# Nanobody design against a bacterial GNAT acetyltransferase

The target is a bacterial acetyltransferase of the GNAT family, or possibly one domain of it. The binder is a nanobody, numbered sequentially rather than by an antibody scheme. All structures and outcomes here are model predictions, untested by experiment.

Target sequence: MHAFDIDKLRQPGVTFWSAWFGEEIAGCGALKRLDAWRGELKSMRVADAFLGRGVGRAMLEHLIAEARKRGMRSLWLETGSSAAFTPALRLYESAGFVRCGPFDGYTDDPFSVFMTREL

Starting nanobody: EVQLVESGGGLVQAGDSLRLSCTASGRTSSRAVIAWFRQAPGKEREFVSVILRKLDDTDYADSVRGRFSISADSAKNTVYLQMNSLKPEDTAVYYCAVPRPREFVDVFDPEEYAHWGQGTQVTVSS

Computed backbone of the complex, before any changes:
């Protein structure tokens, strides 16, 4: 009997995106597939020269679009709990993320905040 | 305007080490991301490692993590791939590449790369 090779039908497990303004790298972020329906945002960074210029939001919106394109139904993330991460937390909240418990093998950790949103 | 030249390939035995070099010429800003890919006979080109120099970040395919190390020497416009504990399955032509200029680039995807070197053959005998 037929079978499509299931590996040929799979989406990549991780994509790692760099964001560019002209020929200058401005930031990066990764989208990791957790399972058929869930994705994880990882490795979100903005280059120092581009801080405060909307790169974080642009990367986040790009990864949300990629997650939808790949059929994911929710996104998950872990970030730091200290004051240094307040801008990231505000960005995620403004994009519809809400706080949640640990996921995907993470453990409860006072230095971590976990968030999720439906797509 | 970017030219890439790989070197350092050869025939070695399993367990040996090799160091590949990728020397870039042309516009310096285009060298912020340099990746290594490899292609074994009859297979598609696959991601090996990447360096994002201005973000001080590196990454590796799972099959080489812990054995390969990517680094850069800005004085010589050269990126290195140190390959330790080589296995027969590492046999391939190794390419360095820089991505095409786009707003968002998936650095693991070979289709995102516009400039490629000629390749250097690595053969690992058992």
């Amino acid at each position: 009997m037929h079978a499509f090779d299931i590996d040929k039908l799979r989406q990549p497990g991780v994509t790692f995106w760099s964001a560019w303004f002209g020929e200058e790298i401005a930031g990066c972020g990764a989208l990791k597939r957790l399972d058929a329906w869930r994705g994880e945002l990882k490795s979100m960074r903005v280059a120092d020269a581009f801080l405060g210029r909307g790169v974080g939001r642009a990367m986040l919106e790009h990864l949300i679009a990629e997650a939808r394109k790949r059929g994911m139904r929710s996104l998950w993330l872990e970030t730091g709990s200290s004051a240094a991460f307040t801008p990231a937390l505000r960005l995620y909240e403004s994009a519809g993320f809400v706080r949640c418990g640990p996921f995907d093998g993470y453990t409860d950790d006072p230095f971590s905040v976990f968030m999720t949103r439906e797509l | 305007e970017v030219q890439l030249v790989e070197s350092g390939g050869g025939l070695v035995q399993a367990g040996d080490s090799l160091r590949l070099s990728c020397t870039a010429s042309g516009r310096t800003s285009s060298r912020a991301v340099i990746a290594w890919f490899r292609q074994a006979p009859g297979k598609e080109r696959e991601f090996v490692s990447v360096i994002l120099r201005k973000l001080d970040d590196t990454d590796y395919a799972d099959s080489v993590r812990g054995r390969f190390s990517i680094s850069a020497d800005s004085a010589k416009n050269t990126v290195y791939l140190q390959m330790n504990s080589l296995k027969p399955e590492d046999t391939a032509v190794y390419y360095c590449a820089v991505p095409r200029p786009r707003e968002f680039v998936d650095v693991f995807d070979p289709e995102e790369y516009a400039h490629w070197g000629q390749g250097t053959q690595v053969t690992v005998s058992s």

The site centers on the target strand from Thr15 to Trp20, which the nanobody's CDR3 follows through backbone hydrogen bonds. Nearby on the target are a strand bearing Ile25, Gly27 and Cys28, met by CDR2, and a helix bearing Ala58, Met59 and His62. Each trial applies swaps to the best design so far, the incumbent.

## Trial 1: Phe104Ile

Phe104Ile in CDR3 produces far looser predicted binding than the incumbent, here the starting design. The original ring lies against target Trp17, Ala19, Ala58, Met59 and His62, whereas the variant has no reliable placement. Isoleucine is hydrophobic too, but probably too short and branched to fill this space between strand and helix.

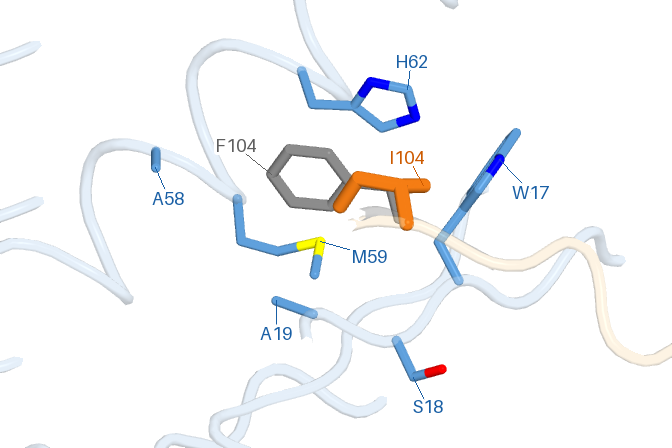
Phe104Ile near target Trp17, Ala19, Met59 and His62, with the old side chain gray, the new one orange and target residues blue. These views use one predicted model apiece and draw its polar contacts as dashes; the text counts only contacts that most of the models share.

## Trial 2: Ala32Tyr and Phe104Gln

The binder carrying Ala32Tyr and Phe104Gln is predicted to underperform the incumbent badly, and its position on the target becomes uncertain. Tyrosine may crowd target Trp20 and Ile25, which CDR1's Ala32 touches, while glutamine puts a polar amide in the ring's largely nonpolar niche. Either could be responsible.

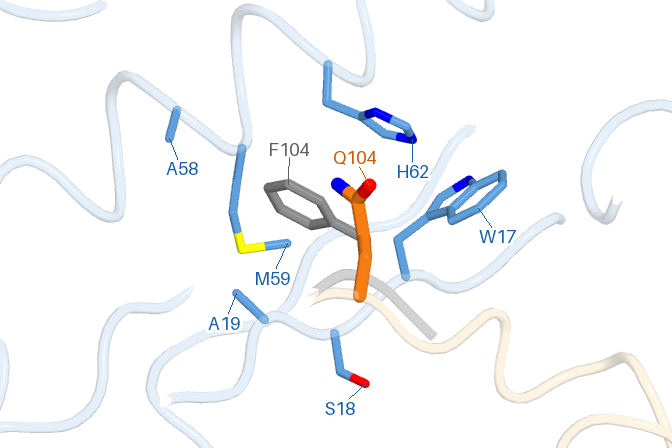
Phe104Gln near target Trp17, Ala19, Met59 and His62.

## Trial 3: Arg31Lys

Judged against the incumbent, Arg31Lys confers improved predicted binding and is carried forward. Neither side chain at this CDR1 position makes lasting contact with the target, and both are positive. Binder Pro101 newly meets target Trp20, so the benefit may come indirectly, from how the loops settle.

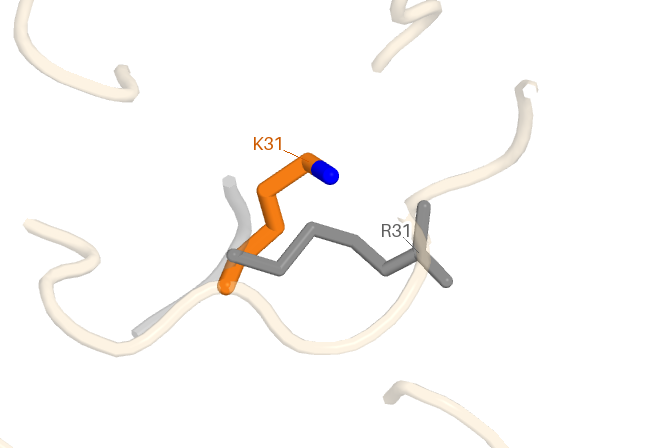
Arg31Lys, with no target residue close enough to be drawn.

## Trial 4: Phe104Tyr

The Phe104Tyr variant is predicted to perform on par with the incumbent, which stays. Tyrosine keeps the ring against target Trp17, Ala19, Met59 and His62, and hydrogen bonds to the backbone of Ala58. That bond may merely repay the cost of taking the hydroxyl out of water.

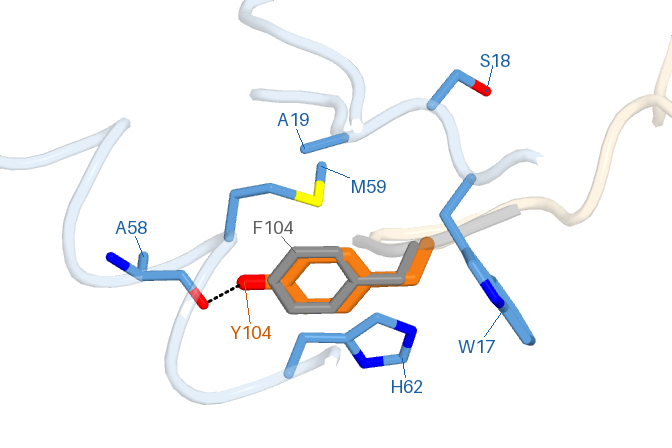
Phe104Tyr near target Trp17, Ala19, Ala58, Met59 and His62.

## Trial 5: Leu52Ser

Leu52Ser in CDR2 produces much weaker computed binding than the incumbent. Leucine covers a hydrophobic patch of target Phe16, Ile25 and Cys28, and with serine no dependable complex emerges. A small polar side chain likely leaves that patch unfilled.

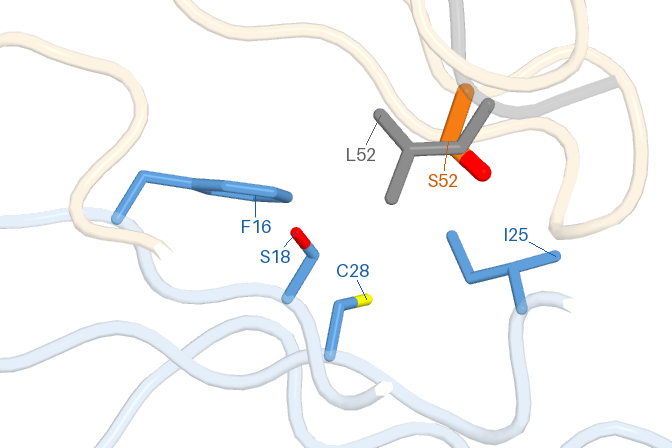
Leu52Ser near target Phe16, Ser18, Ile25 and Cys28.

## Trial 6: Val105Thr and Asp106Met

With Val105Thr and Asp106Met in CDR3, the binder roughly matches the incumbent in predicted binding, and neither swap is kept. Threonine preserves the backbone pairing with target Ser18 but loses another hydrogen bond to it and the contact with Trp20. Methionine lies against target Thr15 and Trp17 as aspartate does, without the bond to Phe16's backbone. New contacts, from binder Leu55 to target Val46 and binder Val107 to target Trp17, may compensate.

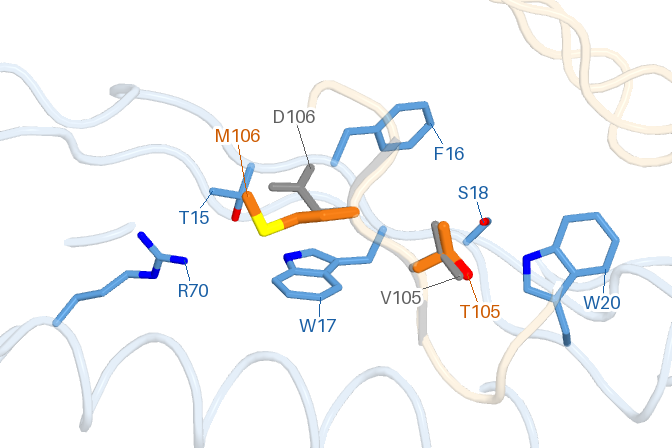
Val105Thr and Asp106Met near target Thr15, Phe16, Trp17, Ser18 and Trp20.

## Trial 7: Thr28Arg and Glu103Leu

Judged against the incumbent, Thr28Arg with Glu103Leu sharply diminishes predicted binding and leaves the docking unresolved. Thr28 in CDR1 only grazes target Glu23, and Glu103 in CDR3 pairs with target Trp20 backbone to backbone. Leucine could in principle make the same bond, so the contacts do not explain the loss or single out a swap.

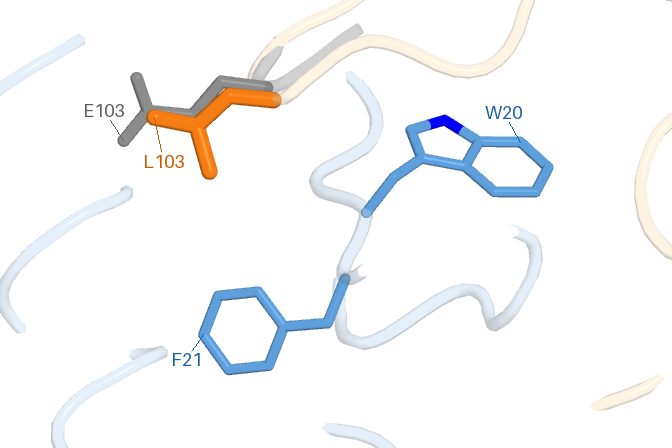
Glu103Leu near target Trp20 and Phe21.

## Trial 8: Val33Met and Asp106Leu

The Val33Met and Asp106Leu variant performs about as well as the incumbent in the model and is not adopted. Methionine in CDR1 still meets target Trp20, and leucine still meets Thr15 and Trp17, though it cannot replace aspartate's bond to Phe16. The binder shifts, losing contacts that include its Pro101 with target Trp20, while its Val107 gains target Trp17. The interface seems to absorb these nonpolar replacements by rearranging.

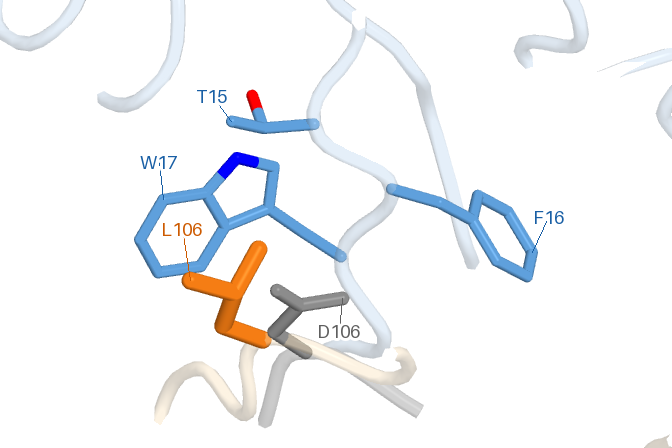
Asp106Leu near target Thr15, Phe16 and Trp17.

## Trial 9: Ala32Pro and Val105Gly

Ala32Pro with Val105Gly produces essentially equivalent predicted binding, so the incumbent stands. Compact proline retains alanine's contacts with target Trp20 and Ile25. Glycine gives up valine's contact with Trp20 but keeps the hydrogen bonds to target Ser18, suggesting that position 105 contributes mainly through its backbone.

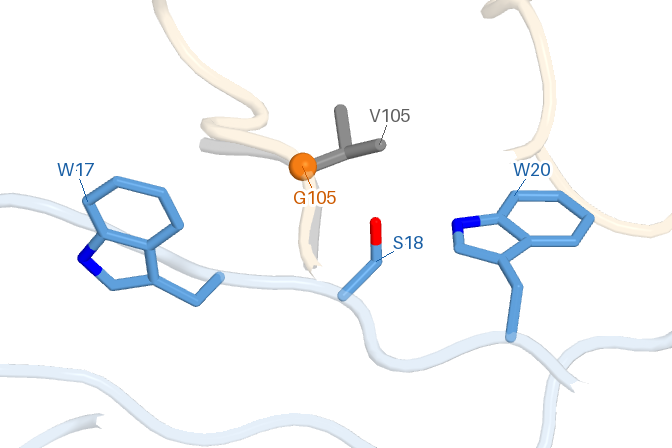
Val105Gly near target Trp17, Ser18 and Trp20.

## Trial 10: Thr28Ala and Asp106Arg

The binder carrying Thr28Ala and Asp106Arg is predicted to outperform the incumbent and replaces it. Alanine drops threonine's faint contact with target Glu23. Arginine, whose long stem suits nonpolar surfaces, stays against target Thr15 and Trp17 but lacks aspartate's bond to Phe16.

Elsewhere, binder Phe47 reaches target Arg10, and binder Asp59 leaves target Phe16 to touch Leu9 and hydrogen bond to its backbone. Binder Val50 and Leu52 lose target Phe16 and Cys28, respectively. This rearrangement may underlie the gain, but neither swap can be credited alone.

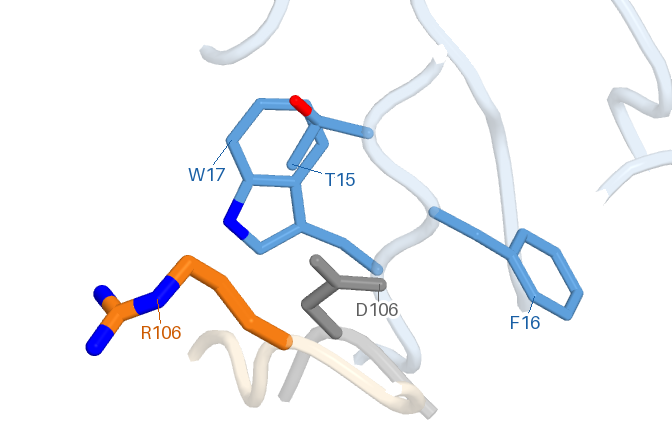
Asp106Arg near target Thr15, Phe16 and Trp17.

## Trial 11: Pro99Tyr and Arg106Val

Relative to the incumbent, Pro99Tyr with Arg106Val greatly reduces predicted binding, and no trustworthy arrangement is found. Pro99 rests against target Trp20, and Arg106 against Thr15 and Trp17. Tyrosine may crowd Trp20 or reshape CDR3, or branched valine may fit poorly where other side chains have served. The trial cannot separate these possibilities.

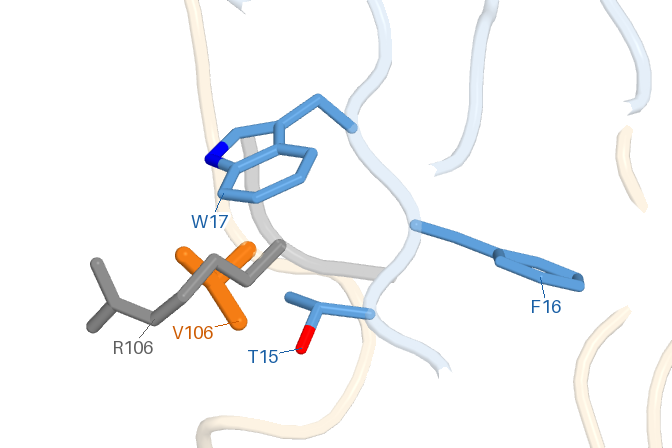
Arg106Val near target Thr15, Phe16 and Trp17.

## Trial 12: Asp56Asn

The Asp56Asn variant is modelled as level with the incumbent and is set aside. Both residues at this CDR2 position merely brush target Arg45, so the negative charge apparently contributes little. A new contact between binder Ser29 and target Trp20 brings no evident benefit.

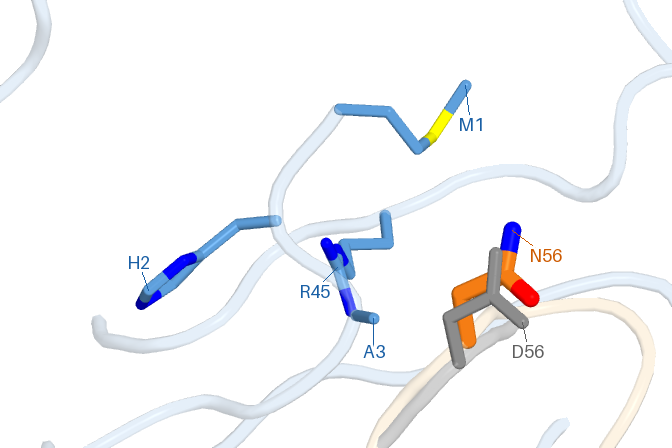
Asp56Asn near target Met1, His2, Ala3 and Arg45.

## Trial 13: Leu55Lys

Leu55Lys in CDR2 produces far looser predicted binding than the incumbent, with no convincing docked structure. Leucine nestles among target Ile25, Gly27, Cys28 and Ala47, with a backbone hydrogen bond to Arg45. Lysine would bring a charge into this nonpolar hollow, close to a positive arginine, which probably explains the loss.

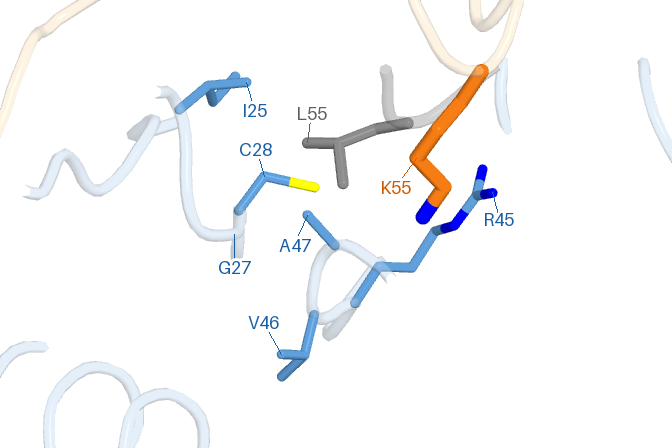
Leu55Lys, laid onto the earlier design's pose, near target Ile25, Gly27, Cys28, Arg45 and Ala47.

## Trial 14: Phe104Tyr

Carrying Phe104Tyr, the current binder about matches the incumbent in computed binding, and phenylalanine stays. Tyrosine keeps target Ala19, Met59 and His62, adds Trp17 and again bonds to Ala58's backbone, while binder Leu52 loses target Ile25. The ring appears to matter more than the hydroxyl.

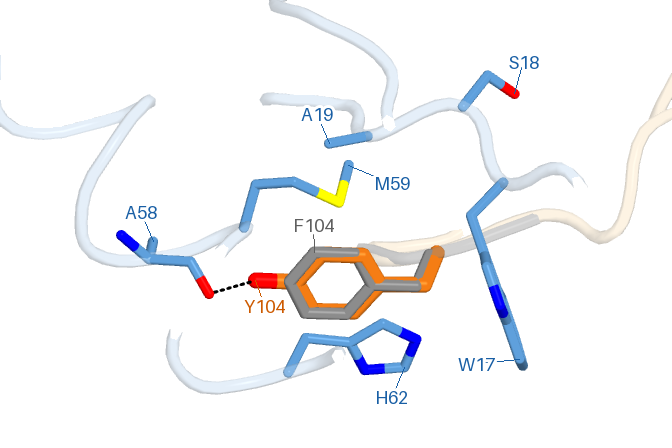
Phe104Tyr near target Trp17, Ala19, Ala58, Met59 and His62.

## Trial 15: Asp59Met

Judged against the incumbent, Asp59Met in CDR2 confers greatly diminished predicted binding. Aspartate touches target Lys8 and Leu9 and hydrogen bonds to the backbone of Leu9 and Arg10. Methionine cannot replace those bonds and lies against target Phe16 instead. Binder Pro101 also loses target Trp20 and Glu23. Target Asp7 gains a salt bridge with binder Arg65 but now sits near the like-charged binder Asp62. Lost polar anchoring and the accompanying rearrangement plausibly share the blame.

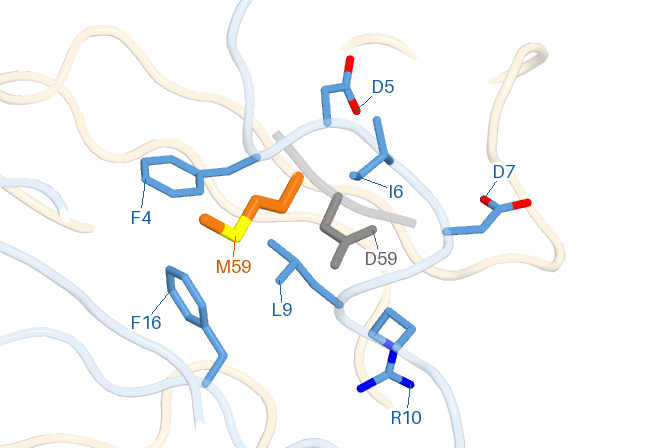
Asp59Met near target Asp7, Leu9, Arg10 and Phe16.

## Trial 16: Phe108Arg

The Phe108Arg variant in CDR3 is expected to bind on par with the incumbent, which remains. Phenylalanine contacts target Leu9, Arg10 and Phe16, while arginine only skims Phe16. Binder Phe47 and Asp59 lose target Arg10 and Leu9, respectively. New contacts, from binder Asp59 to target Phe16 and binder Ser29 to target Trp20, may offset this.

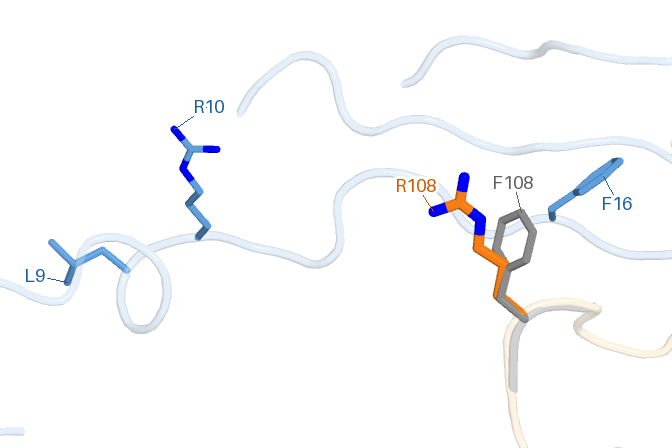
Phe108Arg near target Leu9, Arg10 and Phe16.

## Trial 17: Phe108Val

Phe108Val produces much weaker predicted binding than the incumbent. Valine keeps none of the ring's contacts, and binder Arg106 ends up near the like-charged target Arg70. Binder Phe47 and Asp59 lose the same partners as with arginine at 108, so those losses alone cannot explain the result. Valine may simply be too short to reach the target.

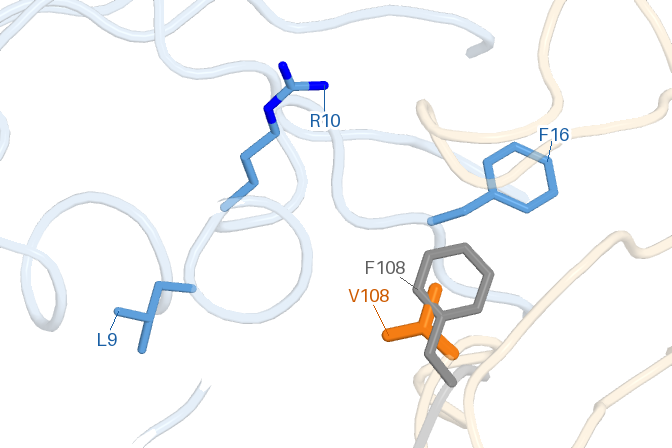
Phe108Val near target Leu9, Arg10 and Phe16.

## Trial 18: Phe104Trp

The binder carrying Phe104Trp is predicted to roughly equal the incumbent, and the swap is not kept. The larger ring adds target Trp17 and Ala58 to Ala19, Met59 and His62. Losses elsewhere, including binder Leu52 from target Ile25 and binder Phe47 from target Arg10, may cancel the extra coverage.

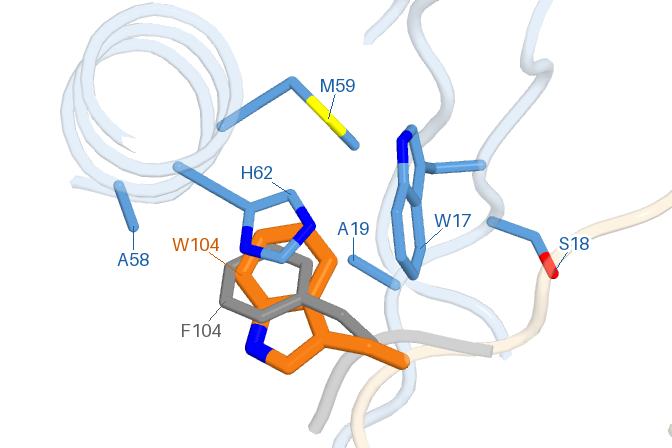
Phe104Trp near target Trp17, Ala19, Ala58, Met59 and His62.

## The final design

The best design comes from trial 10 and carries Thr28Ala, Arg31Lys and Asp106Arg. Its interface is confidently modelled, and its predicted binding is far better than the starting nanobody's.

Final sequence: EVQLVESGGGLVQAGDSLRLSCTASGRASSKAVIAWFRQAPGKEREFVSVILRKLDDTDYADSVRGRFSISADSAKNTVYLQMNSLKPEDTAVYYCAVPRPREFVRVFDPEEYAHWGQGTQVTVSS

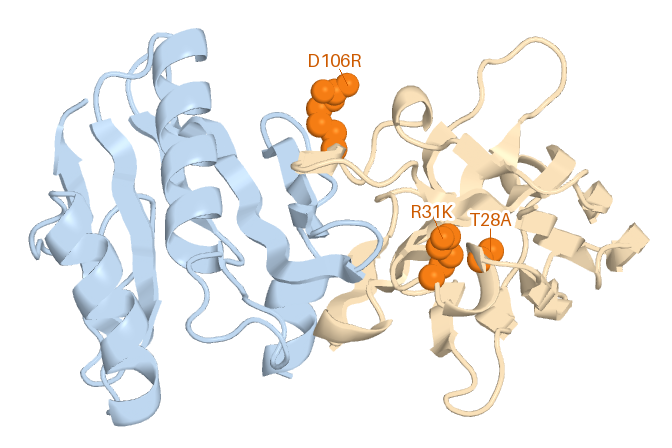
The whole final complex, with the target pale blue, the binder pale orange and side chains that differ from the start as orange spheres.

## What this target wants

The predictions favor a CDR3 whose backbone at 103, 105 and 107 pairs with target Trp20, Ser18 and Phe16. They favor an aromatic ring at binder 104, against target Ala19, Met59 and His62, with phenylalanine, tyrosine and tryptophan about equal. In CDR2 they favor leucines at 52 and 55 over the nonpolar surface around target Ile25, and aspartate at 59 facing the target's Lys8 to Arg10 loop. Binder 108 appears to need size, with phenylalanine or arginine serving.

Binder positions 56, 105 and 106 look more forgiving. The best combination has alanine at 28, lysine at 31 and arginine at 106, though only the lysine's benefit is isolated.

The predictions argue against isoleucine at 104, valine at 108, serine at 52, lysine at 55 and methionine at 59. Tyrosine at 32 or 99, arginine at 28, leucine at 103, glutamine at 104 and valine at 106 are suspect, but each appears only alongside another swap.